Reading a nanobody interface on the helices of bacterial ribosomal protein L29

The target is the 50S ribosomal protein L29 from Bacteria, a small protein of the large ribosomal subunit, and the binder is a nanobody. The site lies on the target's helices and poses a mixed chemical problem. Leu41, Ala44, Met63, Leu66, Ala70 and Ile71 offer a greasy surface with few features to grip, while Gln37, Glu62, Arg67, Asp73 and Gln74 set polar and charged groups among and around them. A binder has to cover the first group without leaving the second poorly matched. Nobody measured binding here: structures and outcomes alike were computed by a structure prediction model.

Target sequence: MARGWESKAIESQQDDAERKPAERSPLTPDERARLQQRAGLQLALAETQAQMGAACRPAHREMLKLRLDAIQDQLKDL

Starting nanobody sequence: QVQLQESGGGLVQAGGSLRLSCAASGSILIILLMGWYRQAPGKQRELVAAISRRGNTAYANSVKGRFTISRDNAANTVYLQMNSLKPEDTAVYYCNVFALPVLRGAADYWGQGTQVTVSS

Predicted starting complex, target first:
């Protein structure tokens, strides 16, 4: 019980100790933009999956499949 | 932002043809999906056709074999070739673009609509 949880807690504390705020480099503008785009695409993915679960009309479902595929392709490119 | 400019609507006799165009411009990283929807008076807006960046398509059953969607990725433009038009195709047609702009997450953009009227 305790050993497994202690190992994860130790790893988290080690990460914090190694990344003191005053010494960490901020994200570049390109890295920030890419993270923001990934987050937006991940949200769009979840919304599209939910819409797929509710959609009944065949053509609408086909469009949602195209949208899902397009979002997933763009996420791979980021 | 993303701006959409539609053209090509109008009045046509049954059996006739029209070609709709929609050009997207603005701060766009990539256009993921382009399509056409339509709305007739008293009805809900419905999908007509959609096309992916790679050219895969979806069509409403009511237009299969008569309408063809295509896109020019270099021009950020989508087309709808409408053949064998019927009075029931009468509606306002809306361009739709699902795009990733340069500084924002993916979103849907819509044209203002173009009227297609098919007389019997």
């Amino acid at each position: 019980m305790a050993r497994g949880w202690e190992s994860k807690a130790i790893e988290s504390q080690q990460d914090d100790a190694e990344r003191k705020p005053a010494e960490r480099s901020p994200l570049t503008p390109d890295e920030r933009a890419r993270l923001q785009q990934r987050a937006g695409l991940q949200l769009a993915l979840a919304e599209t999956q939910a819409q797929m679960g509710a959609a009944c009309r065949p053509a609408h479902r086909e469009m949602l499949k195209l949208r899902l595929d397009a979002i997933q392709d763009q996420l791979k490119d980021l | 932002q993303v701006q959409l400019q539609e053209s090509g609507g109008g009045l046509v006799q049954a059996g006739g043809s029209l070609r709709l165009s929609c050009a997207a411009s603005g701060s766009i990283l990539i256009i993921l999906l382009m399509g056409w929807y339509r709305q007739a008076p008293g009805k809900q807006r419905e999908l007509v056709a959609a096309i992916s960046r790679r050219g895969n398509t979806a069509y409403a059953n009511s237009v299969k074999g008569r309408f063809t969607i295509s896109r020019d990725n270099a021009a950020n433009t989508v087309y709808l070739q409408m053949n064998s038009l019927k009075p029931e195709d009468t509606a306002v047609y809306y361009c739709n673009v699902f795009a990733l702009p340069v500084l924002r997450g993916a979103a849907d953009y819509w044209g203002q609509g173009t009227q297609v009227t098919v007389s019997s």

Residues are numbered sequentially along each chain, not by an antibody scheme. In the starting model, the binder's first loop (CDR1) placed Leu29 on the target's Gln37, Ile30 on Gln74, Leu32 on Leu41, Ala70 and Gln74, and Leu33 on Met63, Leu66 and Arg67. Framework Leu47 covered Ala59 and Met63. In CDR2, Ala58 met Glu62 and Arg54 formed a salt bridge with Asp73. In CDR3, Phe98 lay on Arg67 and Ile71, Leu100 on Gln37 and Leu41, and Asp108 paired with Arg67. Each candidate below was compared with the baseline, the best design up to that point.

1. The change I30V, applied to this binder, was predicted to yield a binder equivalent to the baseline, which stayed as it was. Position 30 is in CDR1, where isoleucine rested against the target's Gln74. Valine, one carbon shorter, kept that contact. Both are compact, greasy side chains, so the likely reason for the tie is that the swap altered little at this spot.

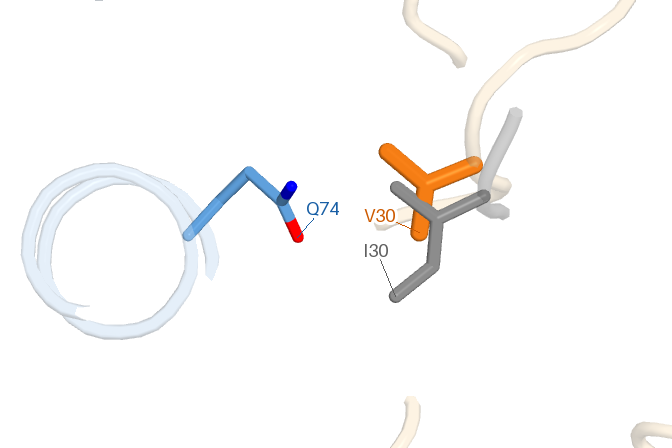
Close-up of I30V beside the target's Gln74, with the old side chain in gray, the new one in orange and the target in blue. Throughout, dashed lines are the polar contacts of just the one model drawn; some don't hold up in repeat predictions, and the text doesn't count them.

2. Under the F98L change in CDR3, the predicted interaction with the target was essentially unaffected, and the baseline was kept. Phenylalanine had lain against the target's Arg67 and Ile71, and leucine held both. Elsewhere, the binder's Leu32 lost its contact with Ala70 and Leu100 lost Leu41. An aromatic ring therefore seems not to be essential at 98, presumably because leucine is also large and greasy enough to cover the same two residues.

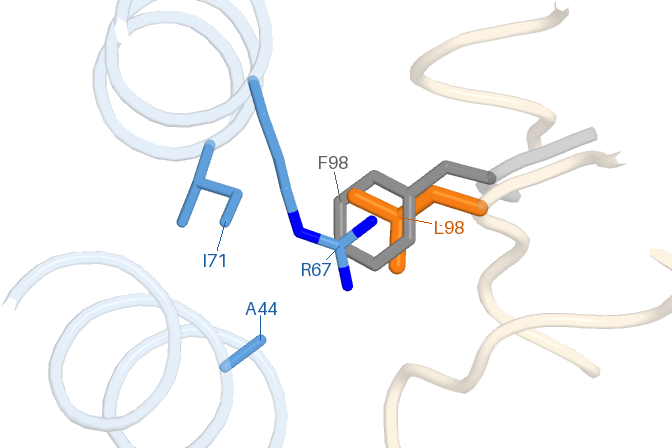
Close-up of F98L with the target's Ala44, Arg67 and Ile71.

3. L33V, compared with the baseline, was predicted to enhance affinity for the target, and it was carried forward. Residue 33 closes the run of CDR1 contacts. Leucine there had touched the target's Met63, Leu66 and Arg67; valine kept Leu66 and Arg67 but gave up Met63, and the neighbouring Leu32 lost Gln74. The contact list got shorter, so it does not explain the gain. A smaller side chain may simply fit this spot with less crowding, but that is a guess.

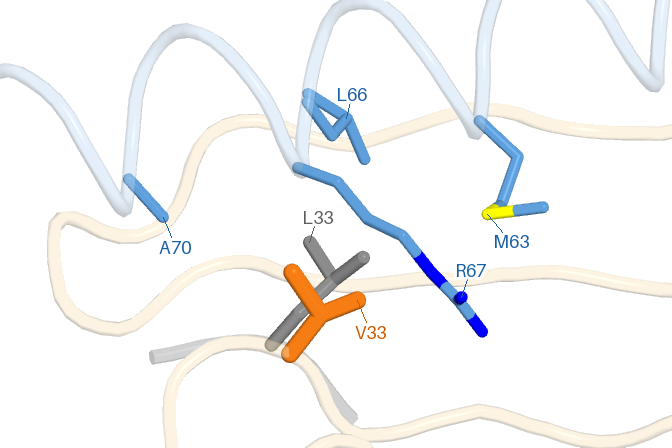
Close-up of L33V with the target's Met63, Leu66, Arg67 and Ala70.

4. A106V, applied to the binder now carrying Val33, was predicted to yield a tighter binder, and it joined the baseline. Alanine at 106, in CDR3, had only grazed the target's Gly40 and Ala44. Valine settled firmly against Leu41 and Ala44. Asn96 of the binder also gained a hydrogen bond to the target's Arg67, while Leu100 lost Gly40. The plainest inference is that a larger nonpolar side chain covered greasy surface that alanine was too small to reach.

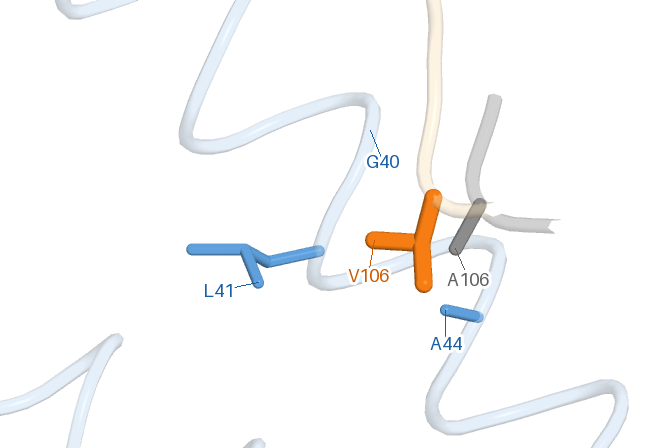
Close-up of A106V with the target's Gly40, Leu41 and Ala44.

5. With V102I, also in CDR3, interaction with the target was predicted to be neither favoured nor disfavoured, so the baseline was unchanged. Valine 102 had no steady contact with the target, and isoleucine made none either. The extra carbon kept the residue nonpolar and brought it no closer to a partner, which probably accounts for the lack of effect.

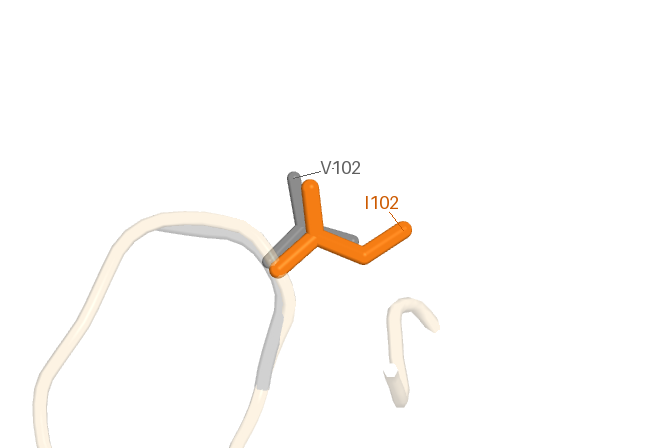
Close-up of V102I, where no target residue is close enough to be drawn.

6. The paired changes L103A and V106A (L103A + V106A), compared with the baseline, were predicted to reduce affinity for the target, and neither was kept. Leu103 had no steady contact with the target before the change, nor did alanine after it. At 106, valine's hold on the target's Leu41 and Ala44 shrank to a glancing touch on Gly40, Ala44 and Glu47, though Leu100 regained Gly40. The loss fits the earlier gain from alanine to valine at 106, but the pair does not rule out a contribution from 103.

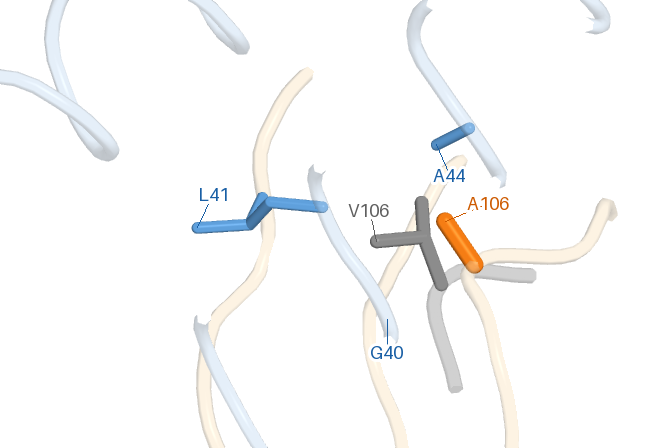
Close-up of V106A with the target's Gly40, Leu41 and Ala44.

7. L100H, applied to this binder, was predicted to yield one equivalent to the baseline, and it was not adopted. Leucine 100, in CDR3, sat on the target's Gln37 and Leu41. Histidine kept both and added Gly40. Because this part of the target offers a polar side chain next to a greasy one, it is reasonable to infer that a partly polar ring can stand in for leucine here without clear gain or cost.

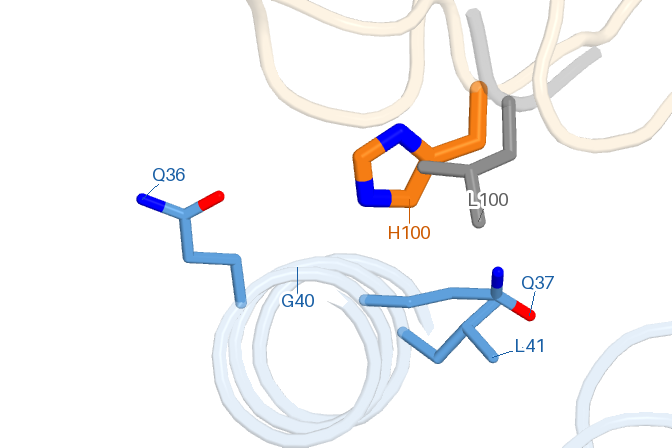
Close-up of L100H with the target's Gln36, Gln37, Gly40 and Leu41.

8. Under the joint change L29S + D108Y, one residue in CDR1 and one in CDR3, interaction with the target was predicted to be strongly disfavoured, and the baseline stood. At 29, leucine's packing against the target's Gln37 gave way to a hydrogen bond from serine. At 108, aspartate's salt bridge with Arg67 was replaced by tyrosine's hydrogen bond and packing on the same residue, and Asn96 lost its own hydrogen bond to Arg67. Losing the negative charge opposite arginine is a plausible cause, but the two changes were not separated.

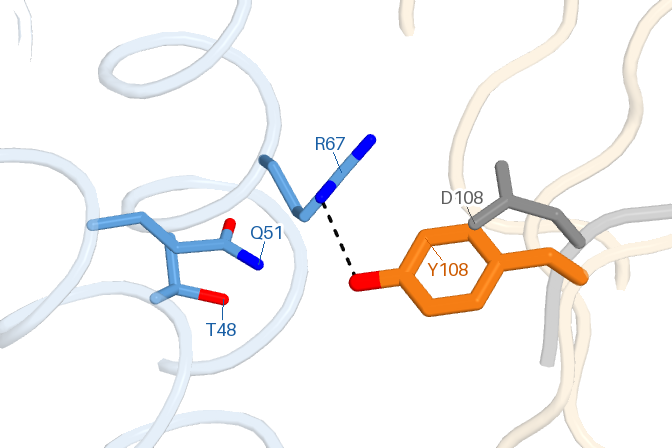
Close-up of D108Y with the target's Thr48, Gln51 and Arg67.

9. L100Q + R104G, both in CDR3, were together predicted to enhance affinity relative to the baseline, and both were carried forward. Leucine 100 had packed on the target's Gln37 and Leu41. Glutamine gave up Leu41, stayed against Gln37 and added a hydrogen bond to that residue's backbone. Position 104 had no steady contact with the target as arginine or as glycine. The new hydrogen bond may have helped, but the benefit belongs to the pair, since neither change was tried alone.

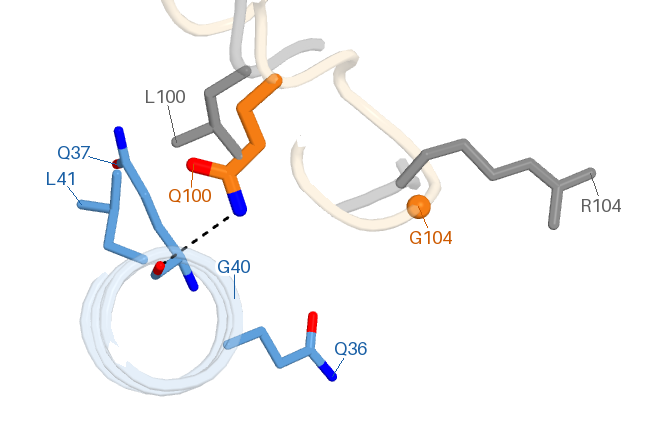
Close-up of L100Q and R104G with the target's Gln36, Gln37, Gly40 and Leu41.

10. Y59I, applied to the updated binder, was predicted to yield an equivalent one, and the baseline was retained. Tyrosine 59, at the end of CDR2, had only brushed the target's Ala59 and Glu62; isoleucine brushed Glu62 alone. With so little contact on either side of the swap, losing the aromatic ring and its hydroxyl probably mattered little to the interface.

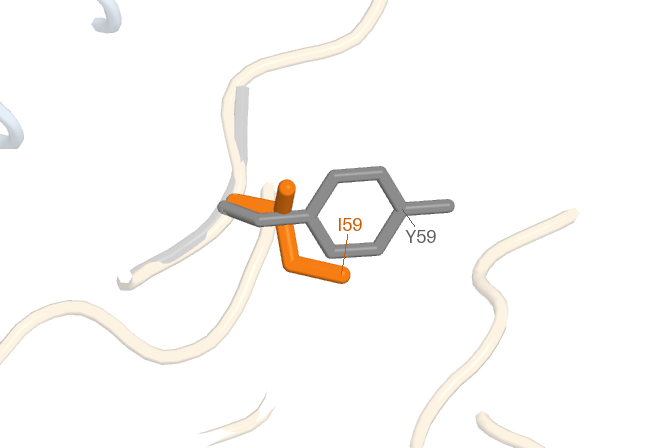
Close-up of Y59I, where no target residue is close enough to be drawn.

11. For N56F, interaction with the target was predicted to be unaffected, and the change was dropped. Asparagine 56, in CDR2, made only a slight touch on the target's Leu66. Phenylalanine is much larger and greasier, which on paper suits a leucine partner, yet its contact was just as slight. The likely lesson is that added bulk is of little use when it does not settle on the target.

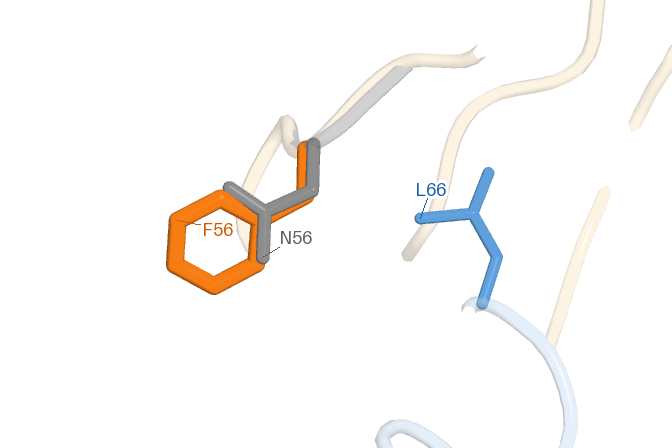
Close-up of N56F with the target's Leu66.

12. I30A, compared with the baseline, was predicted to preserve affinity, so isoleucine stayed. Alanine at 30 still reached the target's Gln74. Around it, the binder's Leu32 gained Gln74 but lost Ile71, Arg53 formed a salt bridge with the target's Asp77, and Gln100 gained a hydrogen bond to Gln37. Those additions brought no predicted gain. Together with the valine result, this suggests that the size of the side chain at 30 is not critical.

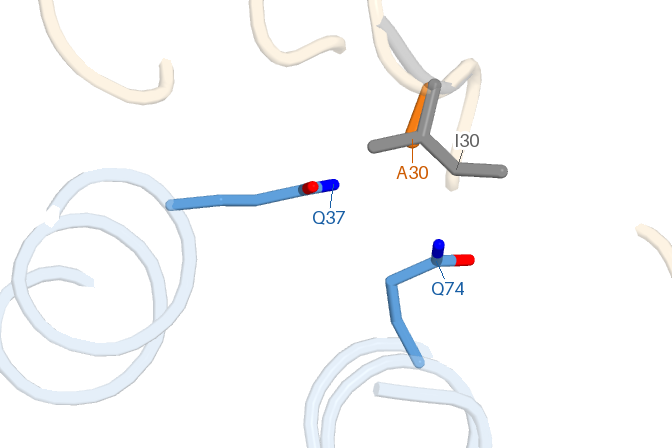
Close-up of I30A with the target's Gln37 and Gln74.

13. L32I, applied to this binder, was predicted to yield a looser one, and leucine was kept. Leu32, in the middle of CDR1, lay on the target's Ala70 and Ile71. Isoleucine held Ala70 and picked up Leu41 but left Ile71. Nearby, Val33 lost Leu66 and Gln100 lost its hydrogen bond to the backbone of Gln37, while Ser52 gained Leu66. The two side chains are equally greasy, so their different shape is the probable cause, with the lost neighbouring contacts as its likely expression.

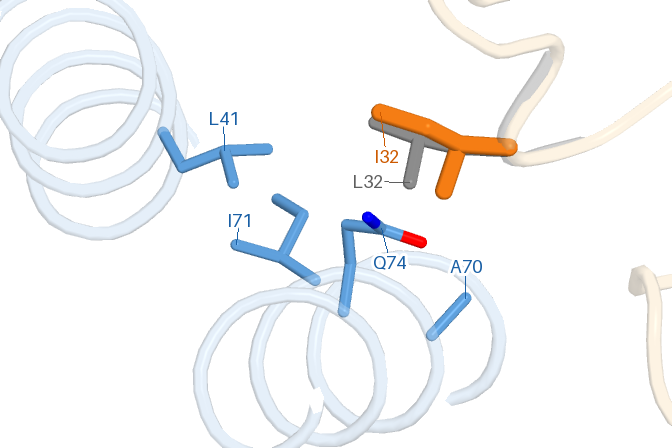
Close-up of L32I with the target's Leu41, Ala70, Ile71 and Gln74.

14. Under L32R + N56V, interaction with the target was predicted to be strongly disfavoured, and neither change was kept. In the baseline, Leu32 covered the target's Ala70 and Ile71 while Asn56 just touched Leu66. The model could not place this candidate on the target with any confidence, so there are no new contacts to interpret. Setting a positive charge against a nonpolar patch is a plausible reason for the failure, though the pair alone cannot assign the blame.

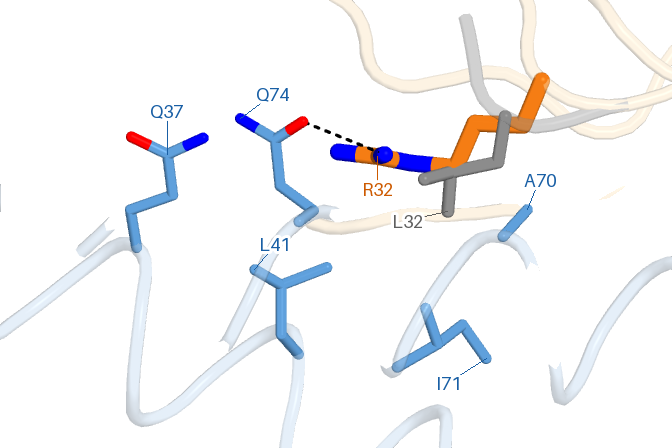
Close-up of L32R with the target's Gln37, Leu41, Ala70, Ile71 and Gln74.

15. N56D, compared with the baseline, was predicted to preserve affinity for the target, and it was not taken up. Aspartate at 56 touched the target's Leu66 as lightly as asparagine had. A negative charge would normally be a poor match for leucine, but with contact this slight it presumably had little to disturb.

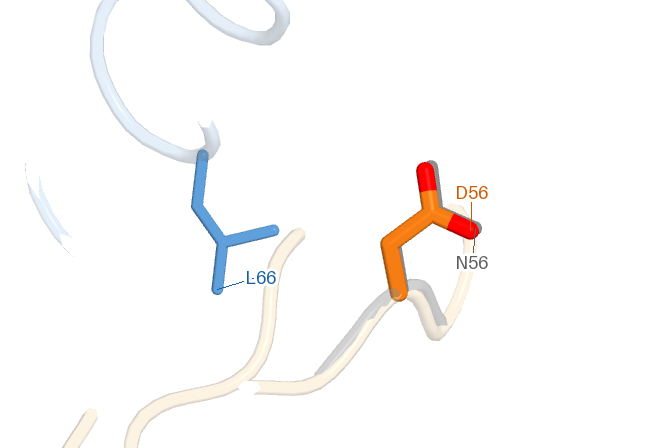
Close-up of N56D with the target's Leu66.

16. I51S, applied to this binder, was predicted to yield an equivalent of the baseline, which did not change. Isoleucine 51, at the start of CDR2, only skimmed the target's Leu66, and so did serine. This was a swap from greasy to small and polar, and its neutrality suggests that residue 51 contributes little directly to the interface.

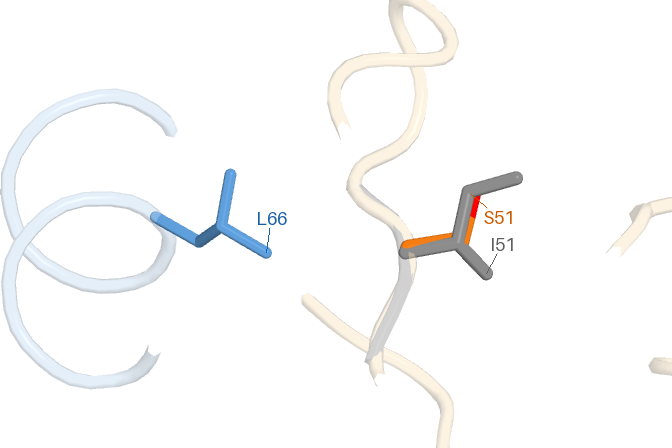
Close-up of I51S with the target's Leu66.

17. With L29Q + N56V, interaction with the target was predicted to be unaffected overall, and both changes were set aside. Glutamine at 29 stayed against the target's Gln37, as leucine had, and valine at 56 made a firmer contact with Leu66 than asparagine did. A polar side chain facing Gln37 is chemically reasonable, which may be why the first swap was tolerated. The pair could still hide small opposing effects.

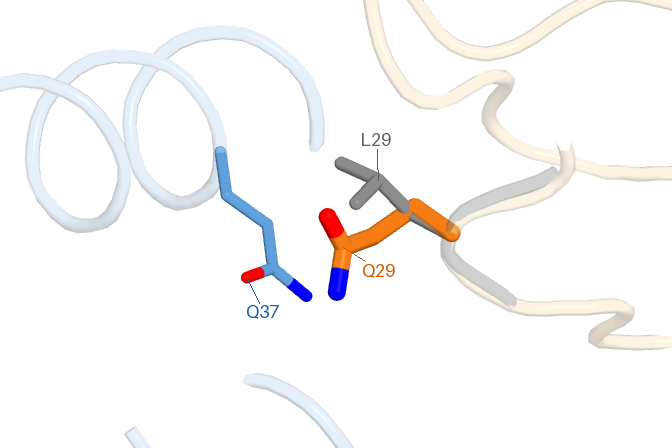
Close-up of L29Q with the target's Gln37, the old binder laid onto the new pose.

18. R54N, compared with the baseline, was predicted to preserve affinity, and arginine was retained. In CDR2, Arg54 had packed on the target's Asp73 and formed a salt bridge with it. Asparagine replaced both with a hydrogen bond to the same residue. The inference is that a neutral polar partner can serve Asp73 about as well as a charged one in this setting.

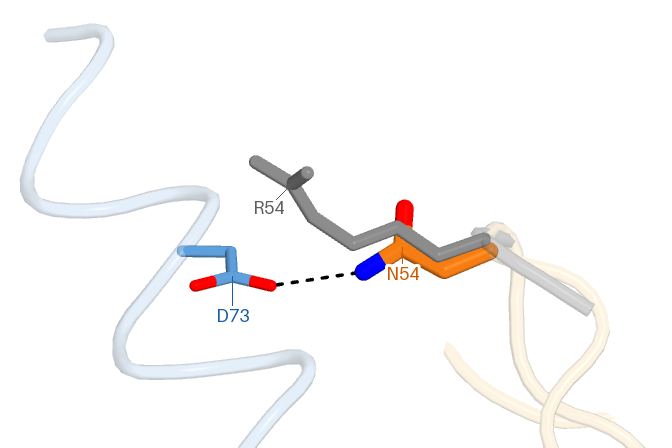
Close-up of R54N with the target's Asp73.

The best design overall was therefore the starting nanobody with L33V, A106V, L100Q and R104G. It was predicted to be a far better binder than the starting design, with a confidently modelled interface.

Final nanobody sequence: QVQLQESGGGLVQAGGSLRLSCAASGSILIILVMGWYRQAPGKQRELVAAISRRGNTAYANSVKGRFTISRDNAANTVYLQMNSLKPEDTAVYYCNVFAQPVLGGVADYWGQGTQVTVSS

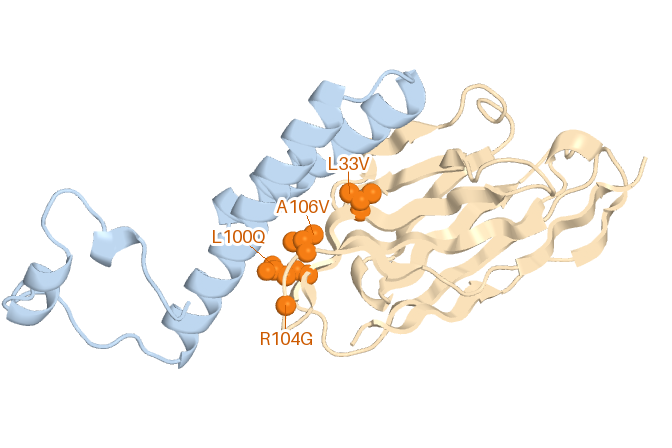
The whole final complex, with the target in pale blue, the binder in pale orange and the side chains that differ from the start as orange spheres.

What the predictions favor at this site is a close nonpolar fit with polar partners placed around it. Position 32 is the most demanding greasy contact: leucine over the target's Ala70 and Ile71 was preferred to isoleucine, and the one candidate with arginine there failed badly. That candidate also carried N56V, but N56V was tolerated beside L29Q, which points suspicion at the arginine. Position 33 favored valine over leucine against Leu66 and Arg67, and 106 favored valine over alanine against Leu41 and Ala44. Position 98 needs a sizeable greasy side chain over Arg67 and Ile71, and phenylalanine and leucine served equally well.

Among the polar contacts, aspartate at 108 is worth keeping opposite the target's Arg67. Its replacement by tyrosine came with a large predicted loss, although L29S was present too. At 100, next to Gln37, leucine and histidine were interchangeable, and glutamine appeared in a better design, but only alongside R104G. At 54, arginine or asparagine can answer Asp73.

Other positions are forgiving. Residue 30 accepted isoleucine, valine or alanine beside Gln74. Residue 29 accepted glutamine in a pair, while serine there was tested only within the failed pair with D108Y. Changes at 51, 56 and 59, which barely met the target, and at 102, which did not meet it steadily, brought no predicted benefit. The things to avoid are a charge at 32, a shrunken side chain at 106 and, more tentatively, the loss of the acid at 108. Contact counting also deserves caution: L33V improved the prediction with fewer contacts, and I30A gained several without improving it.